The starting design was a nanobody modelled against an archaeal type II toxin-antitoxin toxin of the RelE/ParE family.

Target sequence: MNKPCEVQFVNEKVQKTYEELEEKPLKDQLEKALGDIEENPFCGIQIPKRLIPKDYIKKHGISNVWKYNLPGAWRLIYSIRGGEAIIITIILDWMDHKTYEKKFKY

Starting nanobody: QVQLVESGGGLVRPGGSLRLSCAASGSIFISNSNGWYRQAPGKQRELVARISSFGREYYADSVKGRFTISRDNAKNAVYLQMNSLKPEDTAVYYCNADRLYVNGESYWGQGTQVTVSS

Predicted structure:
């Protein structure tokens, strides 16, 4: 990939939640995932549009949603936004399997 | 308000070296991506190097192998080591810090002049 690729959180609240996370297994797992996504944004799995809640796309102003599978059936949810100089991956949320299934049905 | 201040610019002969420093007030560098940009007279500002919050480095093709970006979080500072300087590296160099969230602020220094001339 010839452009820089960097991670951004969808908003300041999500960034602070990540930074203040003290549960070491999850924090370490997220750190690895963010590094992997920064190296290759396409390392996750794209979620089919029909499964994404309609207001989720509108709320965040995004056109695609991807998941990165974490240990323990957790998911890191992100979006890829291309730019002329820099590719940005937008970190939306992370959640356990139960929460993921509730949010991404349909 | 966060302020970024560059230092270390100057005149140098071709083949020489310079080390640019960028210091910030506050704790901005710990939670940010950082970069160095340059603007030569009559040209648009261009990306020279970036370092992500996770430590990944990017370099423009024109400087690869000659320039090294680094960050010292304890000193709240970012550096650009410039080796094997060429006349085409002549420009005003700006340091940058970007917040790590969408639509977050970008911070820029005032710039420091680098001139490479015989």
């Amino acid at each position: 990939m010839n452009k820089p690729c960097e991670v951004q959180f969808v908003n300041e609240k999500v960034q602070k939640t990540y930074e203040e996370l003290e549960e070491k297994p999850l924090k370490d797992q997220l750190e690895k995932a963010l590094g992997d996504i920064e190296e290759n944004p396409f390392c996750g799995i794209q979620i089919p549009k029909r499964l994404i809640p309609k207001d989720y796309i509108k709320k965040h102003g995004i056109s695609n949603v991807w998941k990165y599978n974490l240990p323990g059936a957790w998911r890191l949810i992100y979006s890829i936004r291309g730019g002329e100089a820099i590719i940005i991956t937008i970190i939306l949320d992370w959640m356990d399997h139960k929460t993921y299934e509730k949010k991404f049905k349909y | 308000q966060v302020q970024l201040v560059e230092s270390g610019g100057g005149l140098v002969r071709p083949g020489g070296s310079l080390r640019l420093s960028c210091a910030a007030s506050g704790s901005i560098f710990i939670s940010n991506s950082n970069g160095w940009y340059r603007q030569a007279p009559g040209k648009q500002r261009e990306l020279v190097a970036r370092i992500s919050s996770f430590g990944r480095e990017y370099y423009a093709d024109s400087v690869k192998g000659r320039f090294t970006i680094s960050r010292d979080n304890a000193k709240n500072a970012v550096y650009l080591q410039m080796n094997s300087l060429k006349p085409e590296d002549t420009a005003v160099y700006y340091c940058n810090a970007d917040r790590l969230y969408v639509n977050g602020e970008s911070y820029w220094g005032q710039g420091t002049q680098v001139t490479v001339s015989s």

Residues are numbered sequentially along each chain, not by an antibody scheme. The binder's CDR3 paired with a strand of the target, residues 100 and 102 making backbone hydrogen bonds to the target's Phe9. In CDR2, Arg50 formed a salt bridge with the target's Glu6, and Phe54 lay between the strand's Val7 and the helical Leu34 and Glu38. Every structure here, and every verdict on binding, was computed rather than measured. Each round edited the incumbent, the best design up to that point.

## Round 1: position 58

The edit was tyrosine 58 to aspartate, in CDR2, where the ring had rested on the target's Lys3 and Pro4. The mutation was predicted to compromise affinity. Asp58 made no lasting contact, and the binder's Ser33 lost its hydrogen bond to the target's Glu6. A short carboxylate probably could not replace a broad ring against proline.

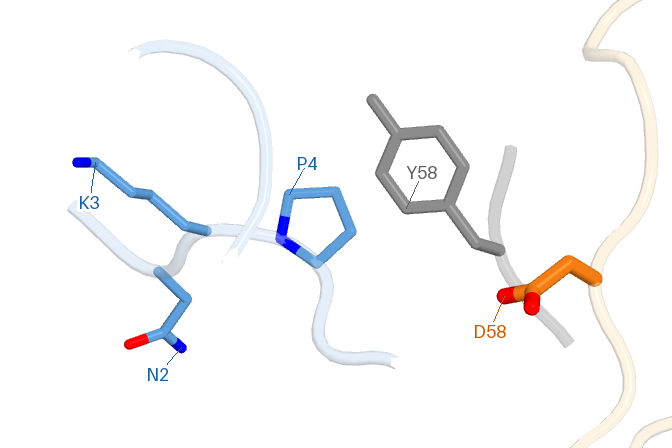
Tyrosine 58 to aspartate by the target's Lys3 and Pro4, with the old side chain gray, the new one orange and target residues blue. These views use one predicted model apiece and draw its polar contacts as dashes; a bond that most other predictions lack is treated as absent in the text.

## Round 2: positions 56 and 102

Arginine 56 to asparagine came with valine 102 to isoleucine. Arg56 had lain against the target's Glu38 and Glu39, and Val102 against its Val10 and Ile90. In predicted binding, variant and incumbent roughly tied. Asn56 hydrogen-bonded to Glu38, while Ile102 kept the strand pairing and also reached the target's Gln8. Both seemed tolerated, but neither was kept.

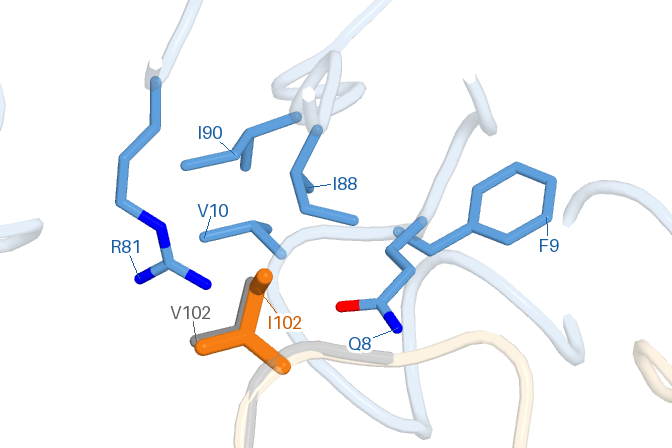
Valine 102 to isoleucine near the target's Gln8, Val10 and Ile90.

## Round 3: positions 52 and 101

The edits were serine 52 to tyrosine and tyrosine 101 to arginine. Ser52 had touched the target's Glu6 and hydrogen-bonded to its Glu38; Tyr101 had covered its Phe9, Asn11 and Glu12. The variant was classed as strongly affinity-lowering in the prediction. No reliable pose emerged, so crowding at 52 and the missing ring at 101 remained guesses.

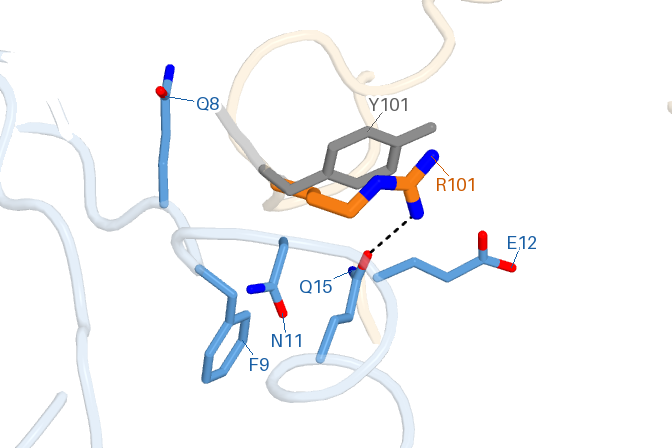
Tyrosine 101 to arginine near the target's Phe9, Asn11 and Glu12.

## Round 4: positions 50 and 101

Arginine 50 to valine was paired with tyrosine 101 to tryptophan. Arg50 had engaged the target's Glu6 and Ile86, and Tyr101 its Phe9, Asn11 and Glu12. Against the incumbent, the pair produced much looser predicted binding. The complex could not be placed with confidence. Valine cannot form a salt bridge, though the tryptophan may also have contributed.

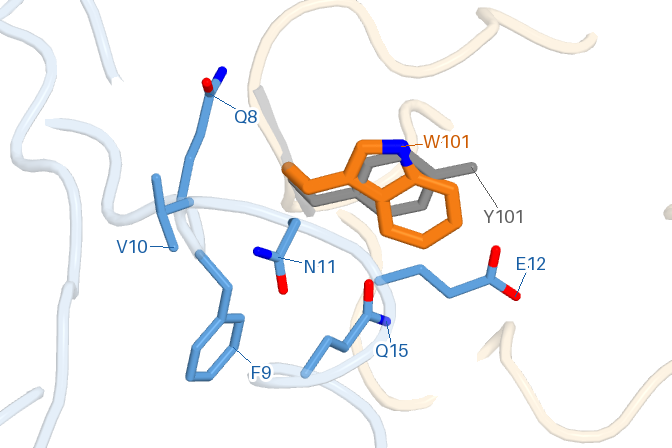
Tyrosine 101 to tryptophan near the target's Phe9, Asn11 and Glu12.

## Round 5: positions 31 and 102

This round combined serine 31 to leucine, in CDR1, with valine 102 to isoleucine. Ser31 had no steady partner, while Val102 touched the target's Val10 and Ile90. The predicted effect on binding was unfavorable. Leu31 met the target's helix at Tyr18 and Glu19 and bonded through its backbone to Gln15, and Ile102 again reached Gln8. The binder's Arg50 left the target's Ile86, but these contacts did not readily explain the decline.

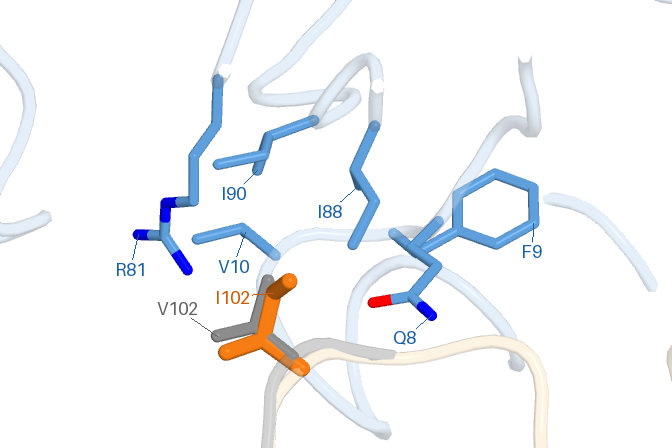
Valine 102 to isoleucine beside the target's Gln8, Phe9 and Val10.

## Round 6: positions 52 and 56

Serine 52 to lysine and arginine 56 to glycine altered two residues touching the target's Glu38, the first also meeting Glu6 and the second Glu39. The mutations compromised computed affinity. Lys52 bonded to the backbone of the target's Cys5 and lay against Glu38 without a salt bridge, while Gly56 only grazed Glu38. The added charge apparently did not repay the lost contacts.

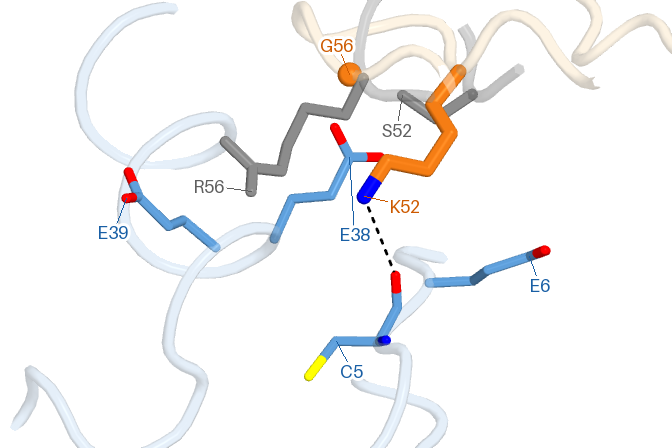
Serine 52 to lysine and arginine 56 to glycine near the target's Cys5, Glu6, Glu38 and Glu39.

## Round 7: positions 56 and 101

The edits were arginine 56 to valine, beside the target's Glu38 and Glu39, and tyrosine 101 to histidine, over its Phe9, Asn11 and Glu12. Predicted binding gave the incumbent a large advantage. There was no trustworthy pose to inspect. Valine offers glutamates no polar partner and histidine is smaller than tyrosine, so either might have been responsible.

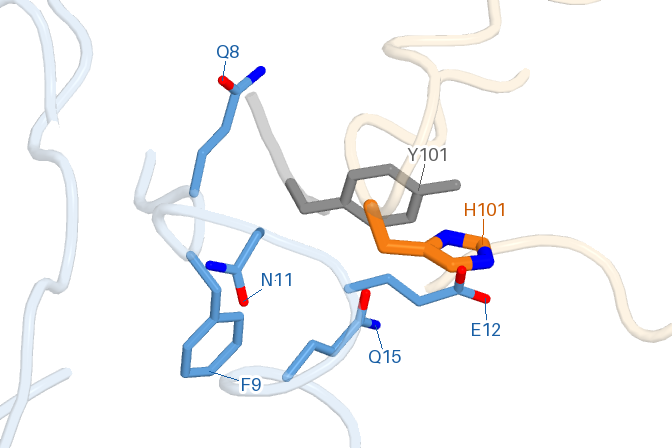
Tyrosine 101 to histidine, with the variant laid onto the earlier design's pose, near the target's Phe9, Asn11 and Glu12.

## Round 8: positions 52 and 100

Serine 52 to glycine came with leucine 100 to alanine. Ser52 had contacted the target's Glu6 and Glu38, whereas Leu100 held its Phe9 only through the backbone. The variant was predicted to be affinity-enhancing and became the incumbent. Ala100 preserved the strand bond. Gly52 scarcely touched the target, but the binder's Ser53 gained a backbone bond to Glu38 and its Asn32 a hydrogen bond to Gln15. Trimming side chains may have let the loops settle closer, though neither edit was tested alone.

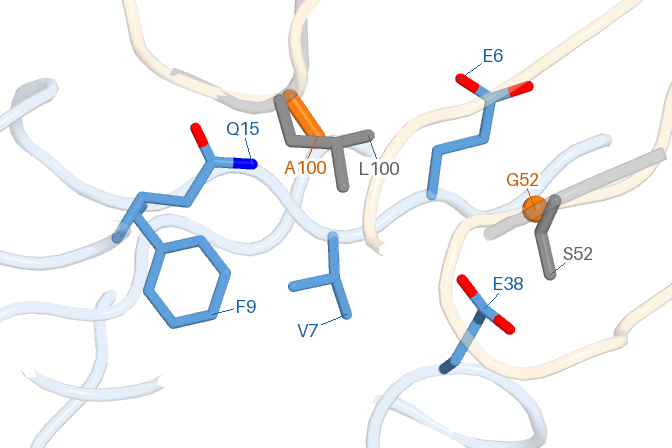
Leucine 100 to alanine and serine 52 to glycine near the target's Glu6, Phe9 and Glu38.

## Round 9: positions 54 and 56

The edits were phenylalanine 54 to leucine and arginine 56 to glutamine. Phe54 now touched the target's Val7, Phe9, Tyr18, Leu34, Gly35 and Glu38, and Arg56 formed a salt bridge with its Glu39. The pair produced far looser modelled binding than the incumbent. Leu54 retained only Val7 and Leu34, Gln56 only Glu38, and the binder's backbone bonds to Glu38 disappeared. Leucine probably underfilled the pocket, unsettling the loop.

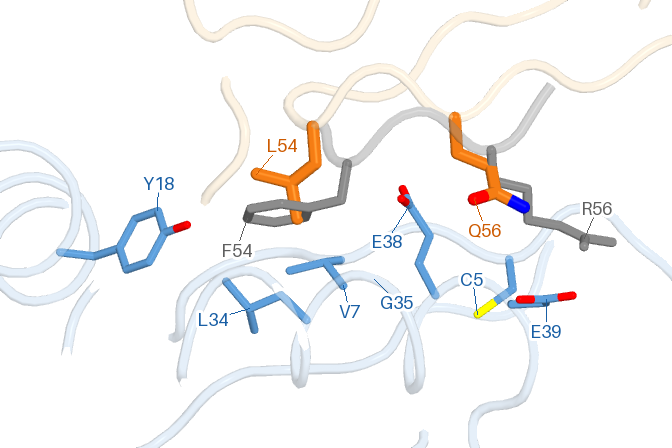
Phenylalanine 54 to leucine and arginine 56 to glutamine near the target's Val7, Tyr18, Leu34 and Glu38.

## Round 10: position 56

Arginine 56 to asparagine was made alone, at a residue with a backbone bond to the target's Glu38 and a salt bridge to its Glu39. The predicted effect was favorable, and the edit was carried forward. Asn56 gave up the salt bridge but stayed against both glutamates, kept the backbone bond and added a hydrogen bond to the backbone of the target's Cys5. The binder's Leu47 and Arg50 gained contact with the target's Pro4. The short amide seemed to link strand and helix, which it had not done in round 2, when Ser52 was present.

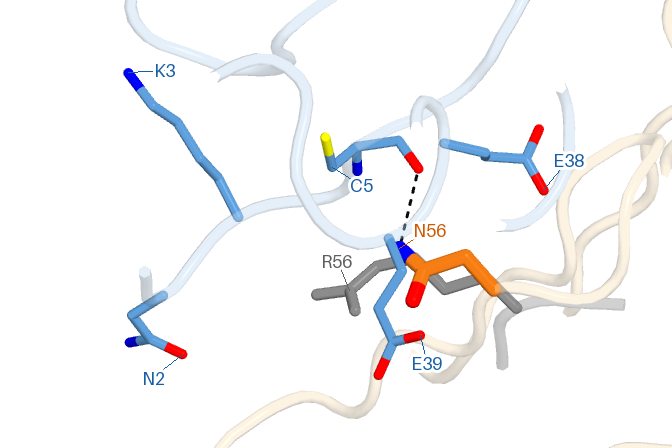
Arginine 56 to asparagine among the target's Cys5, Glu38 and Glu39.

## Round 11: positions 54 and 101

Phenylalanine 54 to leucine was paired with tyrosine 101 to tryptophan. Phe54 had filled the target's pocket around Val7, Tyr18 and Leu34, and Tyr101 had covered its Phe9, Asn11 and Glu12. The mutations severely compromised predicted affinity. The pose shifted: Leu54 lost Tyr18 and Glu38, Trp101 kept only Asn11, and CDR2's backbone bonds to Glu38 broke. Neither replacement appeared to fit as the original ring had.

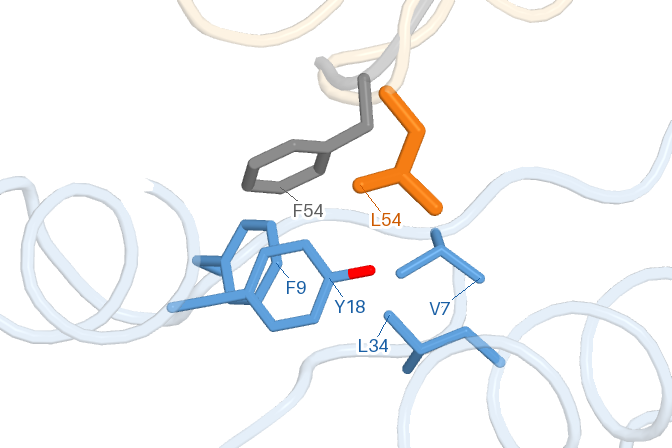
Phenylalanine 54 to leucine, with the old binder laid onto the new pose, near the target's Val7, Phe9, Tyr18 and Leu34.

## Round 12: positions 50 and 58

The edits were arginine 50 to glutamine and tyrosine 58 to serine. Arg50 had met the target's Pro4 and Glu6, and Tyr58 its Asn2, Lys3 and Pro4. The incumbent held a wide advantage in computed binding. Gln50 bonded to the backbone of the target's Cys5, the binder's Asn56 lost its own bond there, and Ser58 touched only Pro4. Losing both the salt bridge and the ring probably loosened the hold on the target's N-terminus.

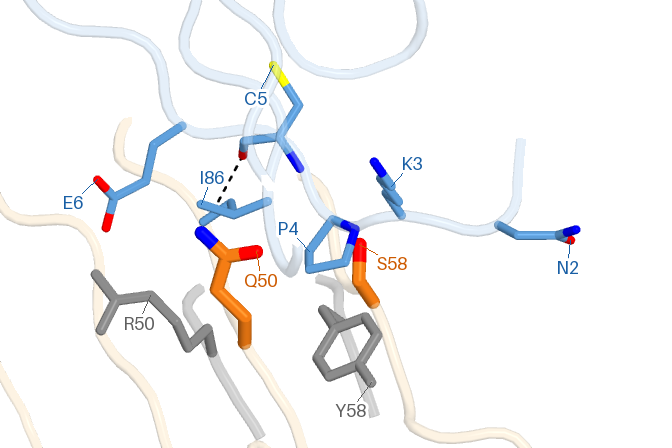
Arginine 50 to glutamine and tyrosine 58 to serine near the target's Lys3, Pro4, Cys5 and Glu6.

## Round 13: positions 52 and 101

Glycine 52 to arginine came with tyrosine 101 to leucine. Gly52 had only brushed the target's Glu6 and Glu38, while Tyr101 lay on its Phe9, Asn11 and Glu12. The variant was predicted to be strongly affinity-lowering. Leu101 kept the same partners. Arg52 pressed against both glutamates and bonded to the target's Cys5 backbone, while the binder's Arg50 lost its packing against Pro4 and Glu6. Crowding at 52 was plausible, although leucine may also have been a poorer fit.

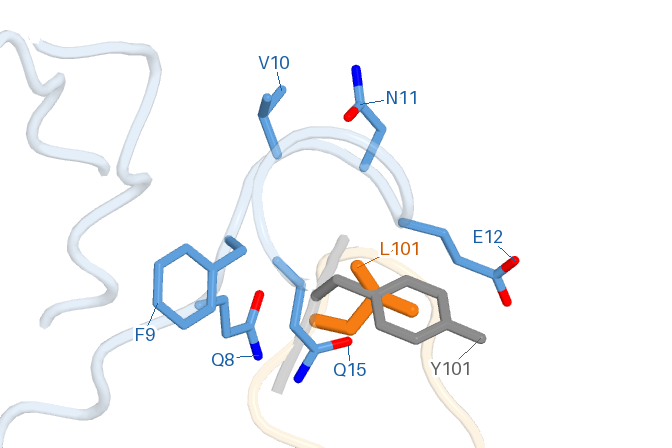
Tyrosine 101 to leucine near the target's Phe9, Asn11 and Glu12.

## Round 14: positions 52 and 101

The edits were glycine 52 to threonine, by the target's Glu6 and Glu38, and tyrosine 101 to arginine, on its Phe9, Asn11 and Glu12. They produced much looser predicted binding than the incumbent. No dependable pose was found, leaving the cause open. As in round 3, added bulk at 52 coincided with loss of the tyrosine.

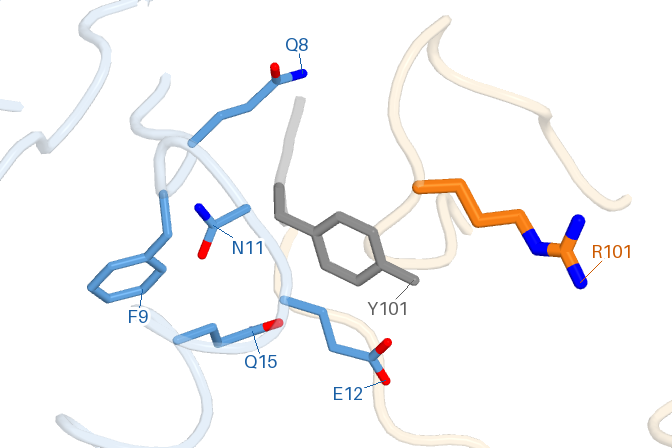
Tyrosine 101 to arginine, with the variant laid onto the earlier design's pose, near the target's Phe9, Asn11 and Glu12.

## Round 15: positions 31 and 53

Serine 31 to leucine was paired with serine 53 to alanine. Ser31 had no steady contact, and Ser53 bonded to the target's Glu38 through its backbone. The computed effect on binding was favorable, and both edits were kept. Ala53 preserved that bond, Leu31 reached the target's Gln15, Tyr18 and Glu19, and the binder's Ser33 regained its bond to Glu6. Leu31 had made the same contacts in round 5, so the gain may have depended on Ala53 or the intervening edits.

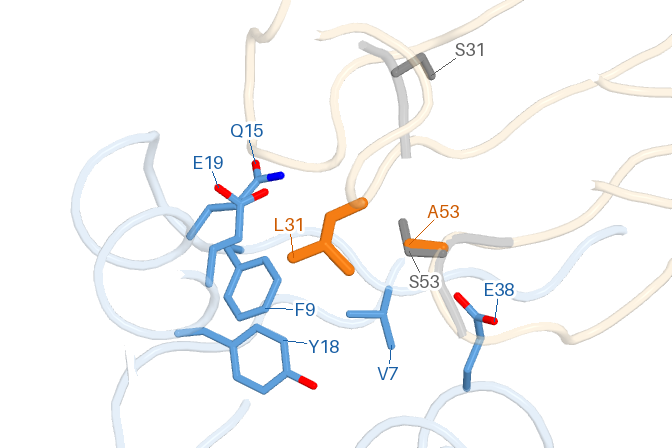
Serine 31 to leucine and serine 53 to alanine, with the old binder laid onto the new pose, near the target's Gln15, Tyr18, Glu19 and Glu38.

## Round 16: position 102

Valine 102 to isoleucine was made alone, at a residue paired with the target's Phe9 and touching its Val10 and Ile90. The mutation left predicted affinity about unchanged and was not kept. Ile102 retained those contacts and added the target's Gln8. Valine apparently covered enough of this patch already.

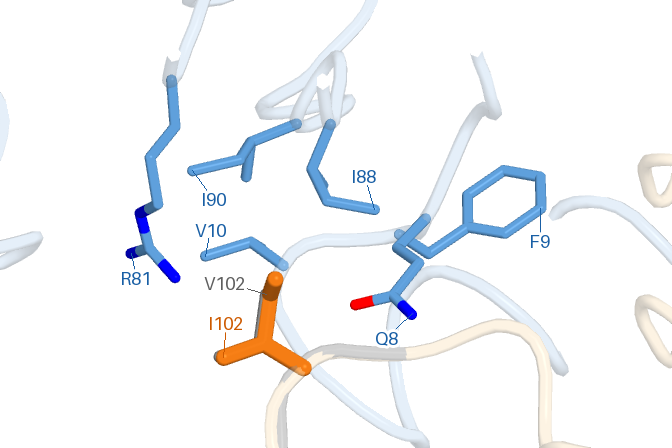
Valine 102 to isoleucine among the target's Gln8, Phe9, Val10 and Ile90.

## Round 17: positions 50 and 102

The edits were arginine 50 to leucine, at the salt bridge with the target's Glu6, and valine 102 to methionine, against its Val10 and Ile90. Predicted binding heavily favored the incumbent. Met102 kept valine's contacts, but Leu50 made only glancing contact with the target's Pro4, Cys5 and Glu6. The binder's Ser33 and Asn56 lost their bonds to Glu6 and Cys5, respectively. The missing arginine was the likelier cause.

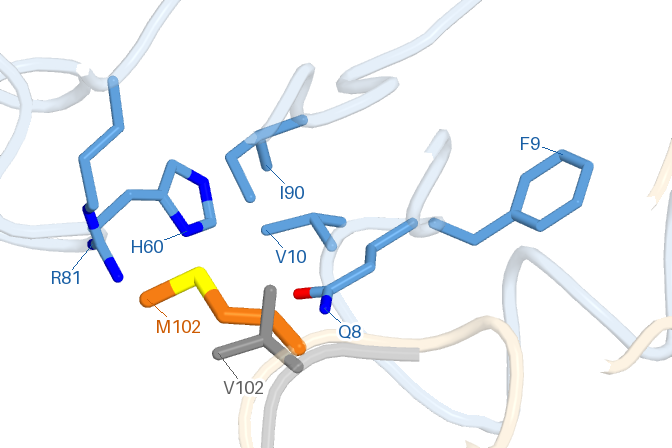
Valine 102 to methionine near the target's Phe9, Val10 and Ile90.

## What the predictions favored

The best design came from round 15 and carried Leu31, Gly52, Ala53, Asn56 and Ala100. It had a confidently modelled interface and was predicted to bind far better than the start.

Final nanobody: QVQLVESGGGLVRPGGSLRLSCAASGSIFILNSNGWYRQAPGKQRELVARIGAFGNEYYADSVKGRFTISRDNAKNAVYLQMNSLKPEDTAVYYCNADRAYVNGESYWGQGTQVTVSS

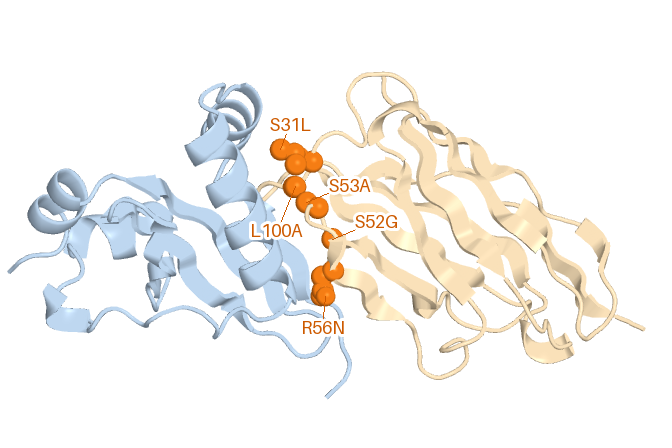
The whole final complex, with the target pale blue, the binder pale orange and side chains that differ from the start as orange spheres.

The predictions favored a binder that gripped the target's strand and neighboring helices together. Binder positions 100 and 102 paired with the target's Phe9 through the backbone; alanine sufficed at 100, and valine or isoleucine at 102. Phe54 filled the hydrophobic pocket, Arg50 supplied the charge for the target's Glu6, and Tyr101 covered its Phe9, Asn11 and Glu12. Every variant replacing one of these three fared far worse, though always alongside a second edit. Tyr58 covered the target's N-terminus, and its value over aspartate was shown by a single edit.

Near the target's Glu38, the predictions favored a compact CDR2 that bonded through its backbone, with glycine at 52, alanine at 53 and asparagine at 56. Leucine at 31 extended the contact to the target's Tyr18 and Glu19, though it appeared in a gain only alongside Ala53. The predictions argued against bulk at 52, against giving up the rings at 54, 58 and 101 or the charge at 50, and against adding basic side chains merely because the target's surface was acidic.